# Designing a minibinder for a streptococcal STAS-like domain

The target is a STAS-like domain-containing protein from Streptococcus, and the sequence used may represent just one of its domains.

Target sequence: MGTLIVKDIIESTLATTRDKGEKFFPYLKEQVDCYENVYIDFTGIKRIIPSFVNTGIAPLLEYMTREELERKLIYLPNDISSVFLTVISDSFDNTLKAINEGIRTDIEKDNH

The starting design is an 82-residue minibinder that meets the target with two helices.

Starting sequence: KKKKDKDKDKDKDKDKDEEILEKLEEFLWVTELEMLKIFRSLINEAENKEIRKLLWKLIYQFDDIFDKFYKELERAREEAAQ

The two are predicted to dock like this:
Amino acid sequence: MGTLIVKDIIESTLATTRDKGEKFFPYLKEQVDCYENVYIDFTGIKRIIPSFVNTGIAPLLEYMTREELERKLIYLPNDISSVFLTVISDSFDNTLKAINEGIRTDIEKDNH
Amino acid sequence: KKKKDKDKDKDKDKDKDEEILEKLEEFLWVTELEMLKIFRSLINEAENKEIRKLLWKLIYQFDDIFDKFYKELERAREEAAQ
């Protein structure tokens, strides 16, 4: 069982930028490859936007179905805001649409 | 009274700067989310594949712009904390 503390990995209370998502994604991919369930802990995160999710979580949809991904990922804290869940769900919707239309979300590296 | 004077001098300046940054952060956050809802609705309605590709291109371009805004906001928070 893997647990990822978003605030600690991105070193910010704001899950907002592409480079933060790109920083988070390798940790997530490693845990998903190792465990049946992975906890993503948003404690201390004030805001989340699609660009973070599109680069940090949604790229897993290139490796598994949405049903598989939603079964694997468990979001913490238990009282997480529904806005966070909506942003994640909307990002998955958009990513799947882009994949199905042959449009890849390029995760081009900006400066590290 | 001494404590109150100290709190007035520092806490007022700090509270005002934080309030401004919080309002700007909320404005950027709400604006981006509402914009993306509109673009997603248009993509769902569009039957023309080239128009849908244009809408996706615009989403990515706006994502880049908002990414820069959030980086500037974070820098401003660091400067205000000094």
């Amino acid at each position: 069982m893997g647990t990822l503390i978003v605030k600690d990995i991105i070193e910010s209370t704001l899950a907002t930028t592409r480079d933060k998502g790109e920083k988070f994604f390798p940790y997530l991919k490693e845990q998903v490859d190792c465990y049946e369930n992975v906890y993503i802990d948003f404690t201390g995160i004030k805001r989340i936007i699609p660009s973070f999710v599109n680069t940090g979580i949604a790229p897993l949809l290139e490796y598994m179905t949405r049903e598989e991904l939603e079964r694997k990922l468990i979001y913490l804290p238990n009282d997480i805001s529904s806005v966070f869940l909506t942003v994640i769900s909307d990002s998955f919707d958009n990513t799947l649409k882009a994949i199905n239309e042959g449009i890849r979300t390029d995760i081009e590296k900006d400066n590290h | 009274k001494k404590k109150k004077d100290k709190d007035k001098d520092k806490d007022k300046d700090k509270d005002k700067d934080e309030e401004i940054l919080e309002k700007l952060e909320e404005f950027l956050w709400v604006t981006e989310l509402e914009m993306l809802k509109i673009f997603r609705s248009l993509i769902n309605e569009a039957e023309n594949k080239e128009i849908r590709k244009l809408l996706w291109k615009l989403i990515y371009q706006f994502d880049d712009i908002f990414d820069k805004f959030y980086k500037e906001l974070e820098r401003a928070r660091e400067e205000a904390a000094q």

The site on the target includes loop residues Ser12, Leu14, Thr16, Thr17 and Lys46 to Ile49. Helices contribute Arg18 to Lys20, Pro50, Ser51 and a stretch of surface running from Val83 to Glu101.

All structures and binding effects here are predictions from computer-built interfaces, not measurements. Each variant is made from, and compared with, the best design so far, called the parent.

## 1. Position 60

When serine is modeled in place of the binder's Tyr60, the stability of the complex is essentially unaffected. This helix 2 tyrosine only grazes the target around Arg18, Ala98 and Ile103, so its ring probably contributes little. Serine makes no lasting contact, while binder Trp56 gains a hydrogen bond to target Glu101. The parent is kept.

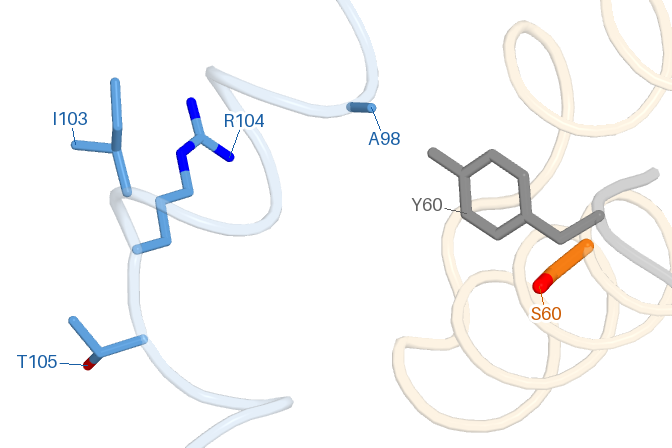
Serine (orange) in place of Tyr60 (gray), with target Ala98, Ile103, Arg104 and Thr105 in blue. Dashes in these pictures mark polar contacts in a single prediction; the description keeps to bonds found in a majority of the models.

## 2. Positions 60 and 67

According to the structural model, valine in place of Tyr60 with leucine in place of Asp67 decreases binding. The variant cannot be placed reliably on the target. In the parent, Asp67 of helix 2 hydrogen-bonds to the backbone of target Arg18, which a leucine side chain cannot do. That loss is a plausible cause, although valine also suits helices poorly. Neither mutation is retained.

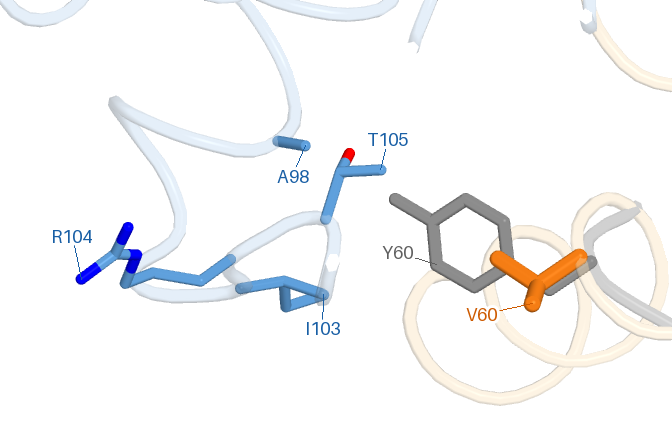
Valine in place of Tyr60, overlaid on the parent's pose, with target Ala98, Ile103, Arg104 and Thr105.

## 3. Positions 32 and 60

Per the model, valine in place of Glu32 with aspartate in place of Tyr60 probably boosts affinity. On helix 1, a glutamate that only brushes target Ile49 and Pro50 gives way to a nonpolar side chain that packs against Ile49. Asp60 forms a salt bridge with target Arg18. Elsewhere, binder Tyr70 and Glu74 pick up target Leu14 and Ser12, respectively, while binder Leu33 loosens from Pro50.

Both mutations match their partners chemically, and the credit cannot be divided. This variant becomes the parent.

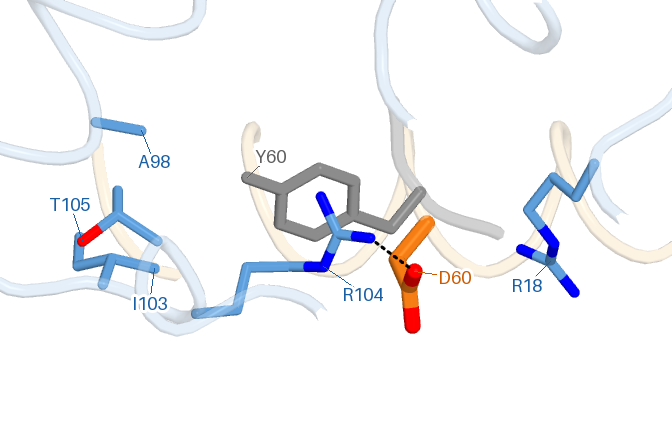
Aspartate in place of Tyr60, with target Arg18, Ala98, Ile103, Arg104 and Thr105.

## 4. Position 64

Modeling suggests that, with asparagine in place of Asp64, the binder retains its affinity. The salt bridge from this helix 2 position to target Arg18 becomes a hydrogen bond. A neutral partner of similar shape seems sufficient, perhaps because binder Asp60 and Asp63 supply negative charge nearby. The parent stands.

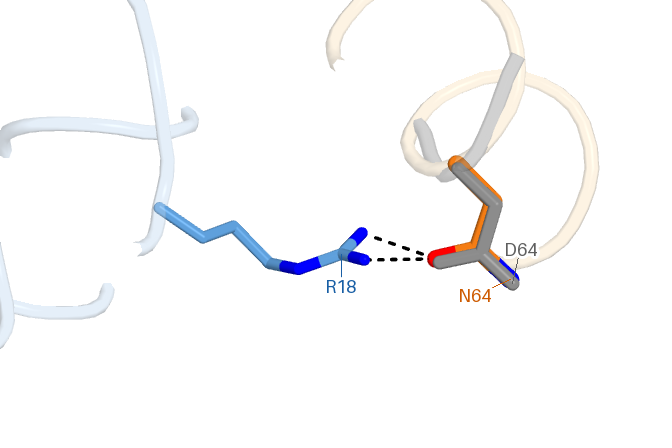
Asparagine in place of Asp64, beside target Arg18.

## 5. Positions 22 and 64

When tyrosine in place of Glu22 and tryptophan in place of Asp64 are modeled together, the complex is destabilized. Glu22 on helix 1 pairs with target Lys46, whereas tyrosine merely skims target Arg47. Trp64 lies against target Arg18 without balancing its charge. Each mutation trades a salt bridge for an aromatic ring, so either could be responsible, and both are dropped.

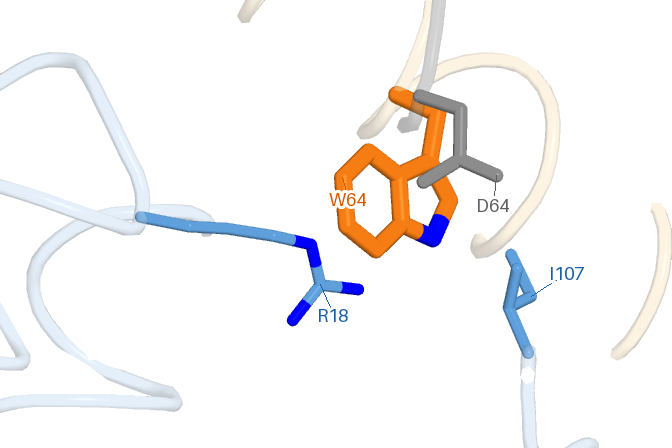
Tryptophan in place of Asp64, with target Arg18 and Ile107.

## 6. Positions 25 and 77

According to the structural model, lysine in place of Glu25 with histidine in place of Arg77 sharply decreases binding. No dependable binding arrangement emerges. In the parent, Glu25 on helix 1 rests against target Leu14 and Arg47 and forms a salt bridge with the arginine. Arg77 on helix 2 sits near the like-charged target Lys46. Histidine might ease that repulsion, but Lys25 would introduce a new one. The parent is kept.

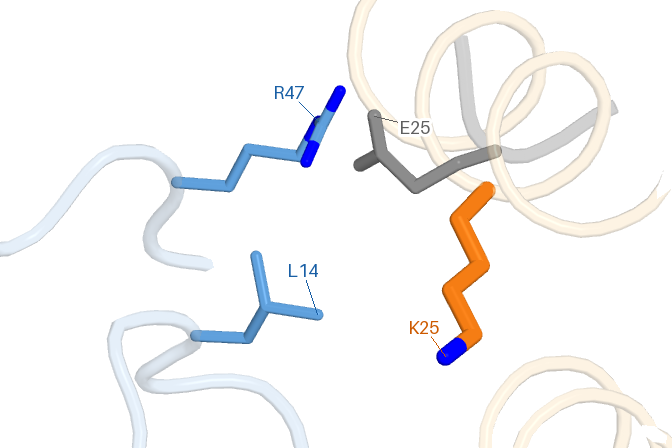
Lysine in place of Glu25, with target Leu14 and Arg47.

## 7. Position 25

Per the model, lysine in place of Glu25 alone probably lowers affinity severely. Again the binder finds no convincing position, so this mutation is enough to account for the previous result. Reversing the charge opposite target Arg47 presumably turns attraction into repulsion. Glu25 stays.

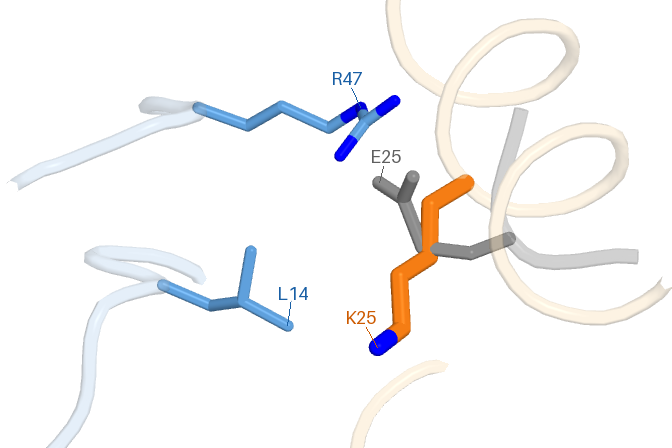
The single mutation, lysine in place of Glu25, near target Leu14 and Arg47.

## 8. Positions 63 and 70

Modeling suggests that, with glutamine in place of Asp63 and threonine in place of Tyr70, the binder loses affinity. Its placement is too uncertain to describe new contacts. On the parent's helix 2, Asp63 pairs with target Arg18 and hydrogen-bonds to target Ser51, while Tyr70 covers target Leu14, Thr16, Thr17 and Ile49. Glutamine lacks the charge and threonine lacks the broad ring, and either loss may matter. Neither mutation is kept.

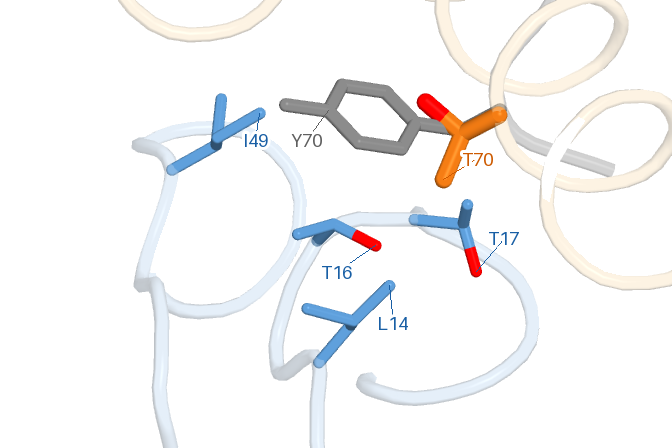
Threonine in place of Tyr70, with target Leu14, Thr16, Thr17 and Ile49.

## 9. Position 64

When tryptophan in place of Asp64 is modeled by itself, the complex is destabilized. As in variant 5, packing against target Arg18 replaces the salt bridge. Since asparagine is tolerated, lost charge alone is an unlikely explanation. The position appears to prefer a small side chain that can accept a hydrogen bond. Asp64 remains.

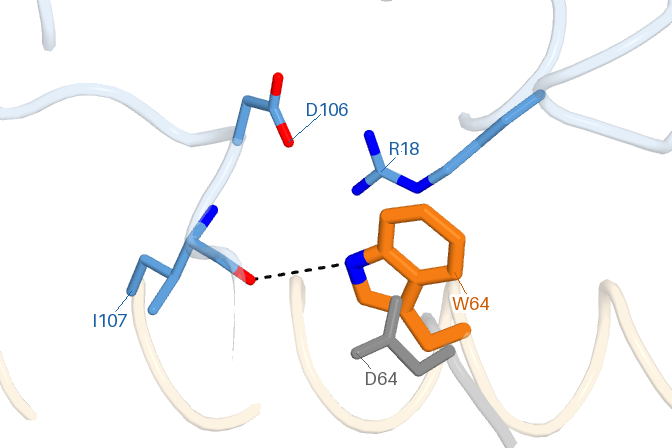
Tryptophan in place of Asp64, near target Arg18, Asp106 and Ile107.

## 10. Position 26

According to the structural model, methionine in place of Glu26 leaves binding about the same. Both side chains make only glancing contact from helix 1 with target Arg47. Unlike its neighbor Glu25, this glutamate has no salt bridge to lose, which may explain the tolerance. The parent is unchanged.

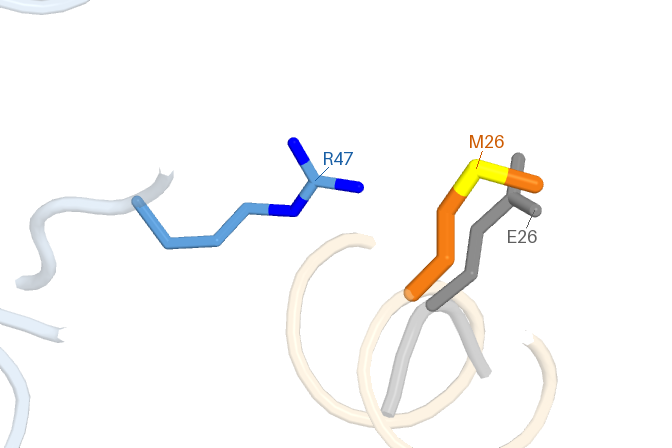
Methionine in place of Glu26, beside target Arg47.

## 11. Position 33

Per the model, phenylalanine in place of Leu33 probably lowers affinity. In the parent, this helix 1 leucine lightly touches target Ile49 and Pro50, whereas phenylalanine packs against target Val87. Across the interface, binder Asp63 loses its salt bridge to target Arg18, although Asp60 gains a backbone hydrogen bond with that residue. The larger ring may disturb how the helices sit. Leu33 is retained.

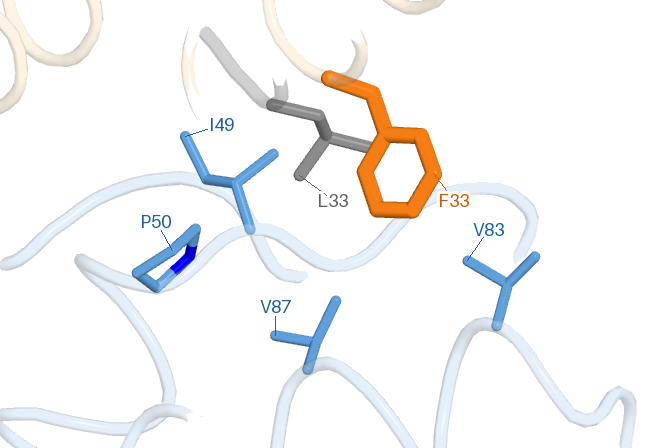
Phenylalanine in place of Leu33, with target Ile49, Pro50, Val83 and Val87.

## 12. Positions 60 and 71

Modeling suggests that, with glutamate in place of Asp60 and threonine in place of Lys71, the binder keeps roughly the same affinity. Glu60 only brushes target Arg18. Binder Asp63 also loses its salt bridge to that arginine, but Asp67 gains one, so the acidic residues may partly substitute for one another. At position 71 on helix 2, both side chains merely graze target Thr17. The parent is kept.

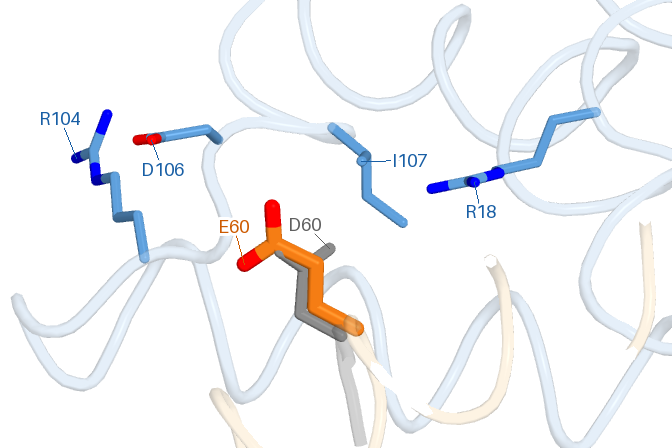
Glutamate in place of Asp60, with target Arg18, Arg104, Asp106 and Ile107.

## 13. Position 70

When phenylalanine is modeled in place of Tyr70, the complex is stabilized. The ring still packs against target Thr16 and Ile49, though no longer against Leu14 and Thr17. On helix 1, binder Glu22 gains a salt bridge to target Arg47, and Glu25 gains one to target Lys46. Removing the hydroxyl may suit the partly nonpolar patch and let the binder settle more favorably. This variant becomes the parent.

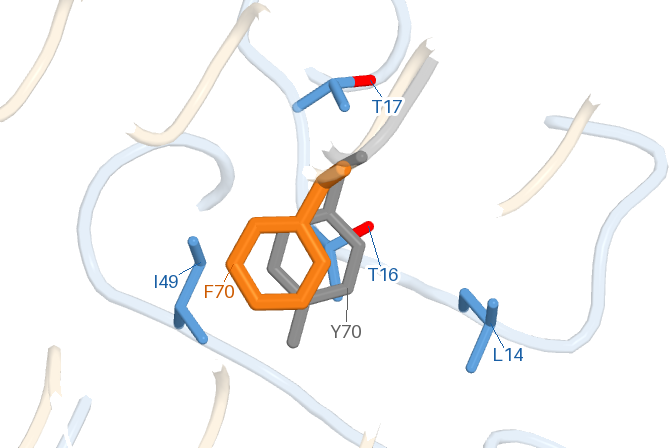
Phenylalanine in place of Tyr70, with target Leu14, Thr16, Thr17 and Ile49.

## 14. Positions 64 and 74

According to the structural model, histidine in place of Asp64 with glutamine in place of Glu74 greatly decreases binding. His64 has no stable partner, so its link to target Arg18 disappears. In the parent, Glu74 on helix 2 hydrogen-bonds to target Ser12, packs against Leu14 and pairs with Lys20, whereas glutamine keeps only a faint contact with Leu14.

The binder shifts, and its Glu25 and Trp56 lose contacts too. Removing both acids probably loosens helix 2, though their separate effects are unknown. Both mutations are discarded.

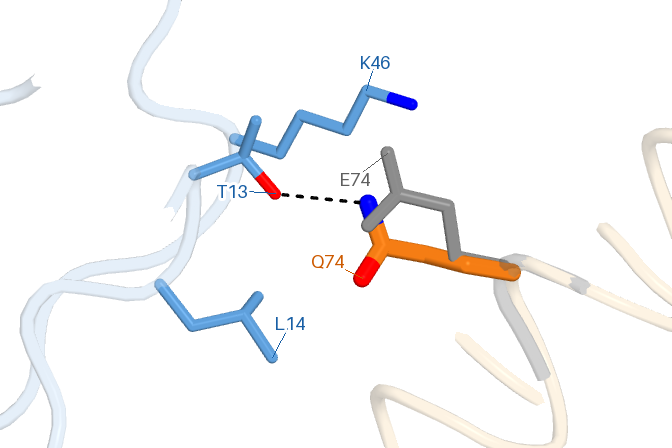
Glutamine in place of Glu74, with the parent overlaid on the new pose, near target Thr13, Leu14 and Lys46.

## 15. Positions 33 and 43

Per the model, phenylalanine in place of Leu33 with valine in place of Ile43 probably lowers affinity substantially. The current parent's Leu33 packs against target Ile49, while phenylalanine turns to target Thr86 and Val87. Binder Arg40 gains contact with target Asn94, but Glu22 loses its salt bridge to target Arg47. Neither side chain at position 43 of helix 1 engages the target steadily.

The direction agrees with variant 11, but the contacts do not explain the larger drop. The parent stands.

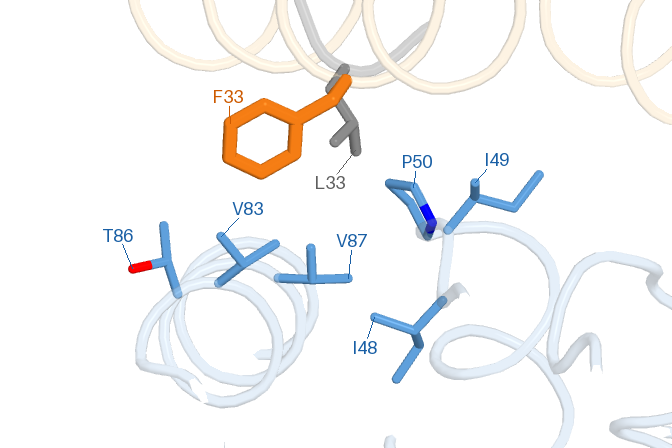
Phenylalanine in place of Leu33, with target Ile48, Ile49, Pro50, Val83, Thr86 and Val87.

## 16. Positions 36 and 56

Modeling suggests that, with asparagine in place of Leu36 and arginine in place of Trp56, the binder gains affinity. Asn36 on helix 1 packs against target Pro50, as leucine does. On helix 2, Trp56 lies across target Asn94, Lys97, Ala98 and Ile103 and hydrogen-bonds to Glu101. Arginine keeps the Ala98 contact and forms a salt bridge with Glu101.

Binder Arg40 gains packing against target Asn94. However, binder Asp63 loses its polar links to target Arg18 and Ser51, and Lys71 leaves target Thr17. The new charge pair may outweigh these losses, but neither mutation is tested alone. This variant becomes the parent.

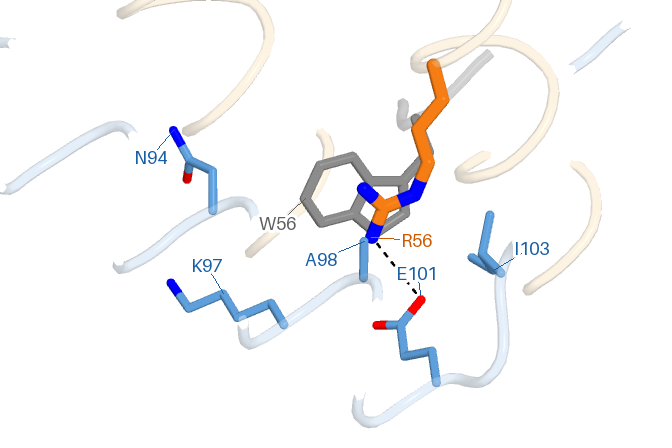
Arginine in place of Trp56, with target Asn94, Lys97, Ala98, Glu101 and Ile103.

## 17. Position 67

When glutamate is modeled in place of Asp67, the complex is destabilized. Both acids touch target Thr17 and form a salt bridge with target Arg18, but only aspartate also packs against the arginine and hydrogen-bonds to its backbone. Binder Trp29 gains contact with target Ile49, apparently without compensating. The extra methylene group probably spoils the backbone hydrogen bond, which leucine could not supply in variant 2 either. Asp67 is kept.

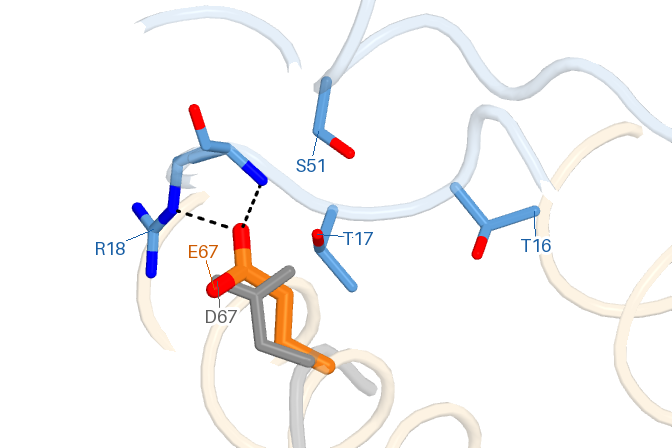
Glutamate in place of Asp67, with target Thr16, Thr17, Arg18 and Ser51.

## The resulting design

The best design is variant 16, which carries Val32, Asn36, Arg56, Asp60 and Phe70. Its predicted binding is far better than that of the starting design, and its interface is modeled with confidence.

Final sequence: KKKKDKDKDKDKDKDKDEEILEKLEEFLWVTVLEMNKIFRSLINEAENKEIRKLLRKLIDQFDDIFDKFFKELERAREEAAQ

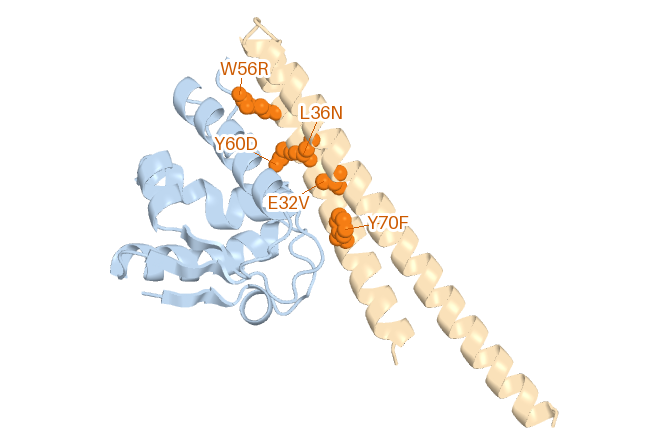
The whole final complex, with the target in pale blue, the binder in pale orange and side chains that differ from the start as orange spheres.

## What the target wants from a binder

The predictions favor acidic side chains opposite the target's basic residues. Binder Glu22 and especially Glu25 face target Lys46 and Arg47, and Glu74 meets target Ser12 and Lys20. Binder Asp60, Asp63, Asp64 and Asp67 surround target Arg18. Position 67 appears to need aspartate's short reach, whereas position 64 also accepts asparagine. Opposite target Glu101, the favored design carries positive charge in Arg52 and Arg56.

Nonpolar packing centers on target Ile49, which meets binder Val32, Leu33 and Phe70, with phenylalanine preferred to tyrosine at 70. Binder Trp29, never mutated here, packs against target Arg47 and Val83 and hydrogen-bonds to the backbone of Ile48.

The predictions argue against lysine at binder position 25, phenylalanine at 33, tryptophan at 64, glutamate at 67, and removing the acids at 64 and 74 together. Side chains that only graze the target, such as Glu26, appear easier to replace.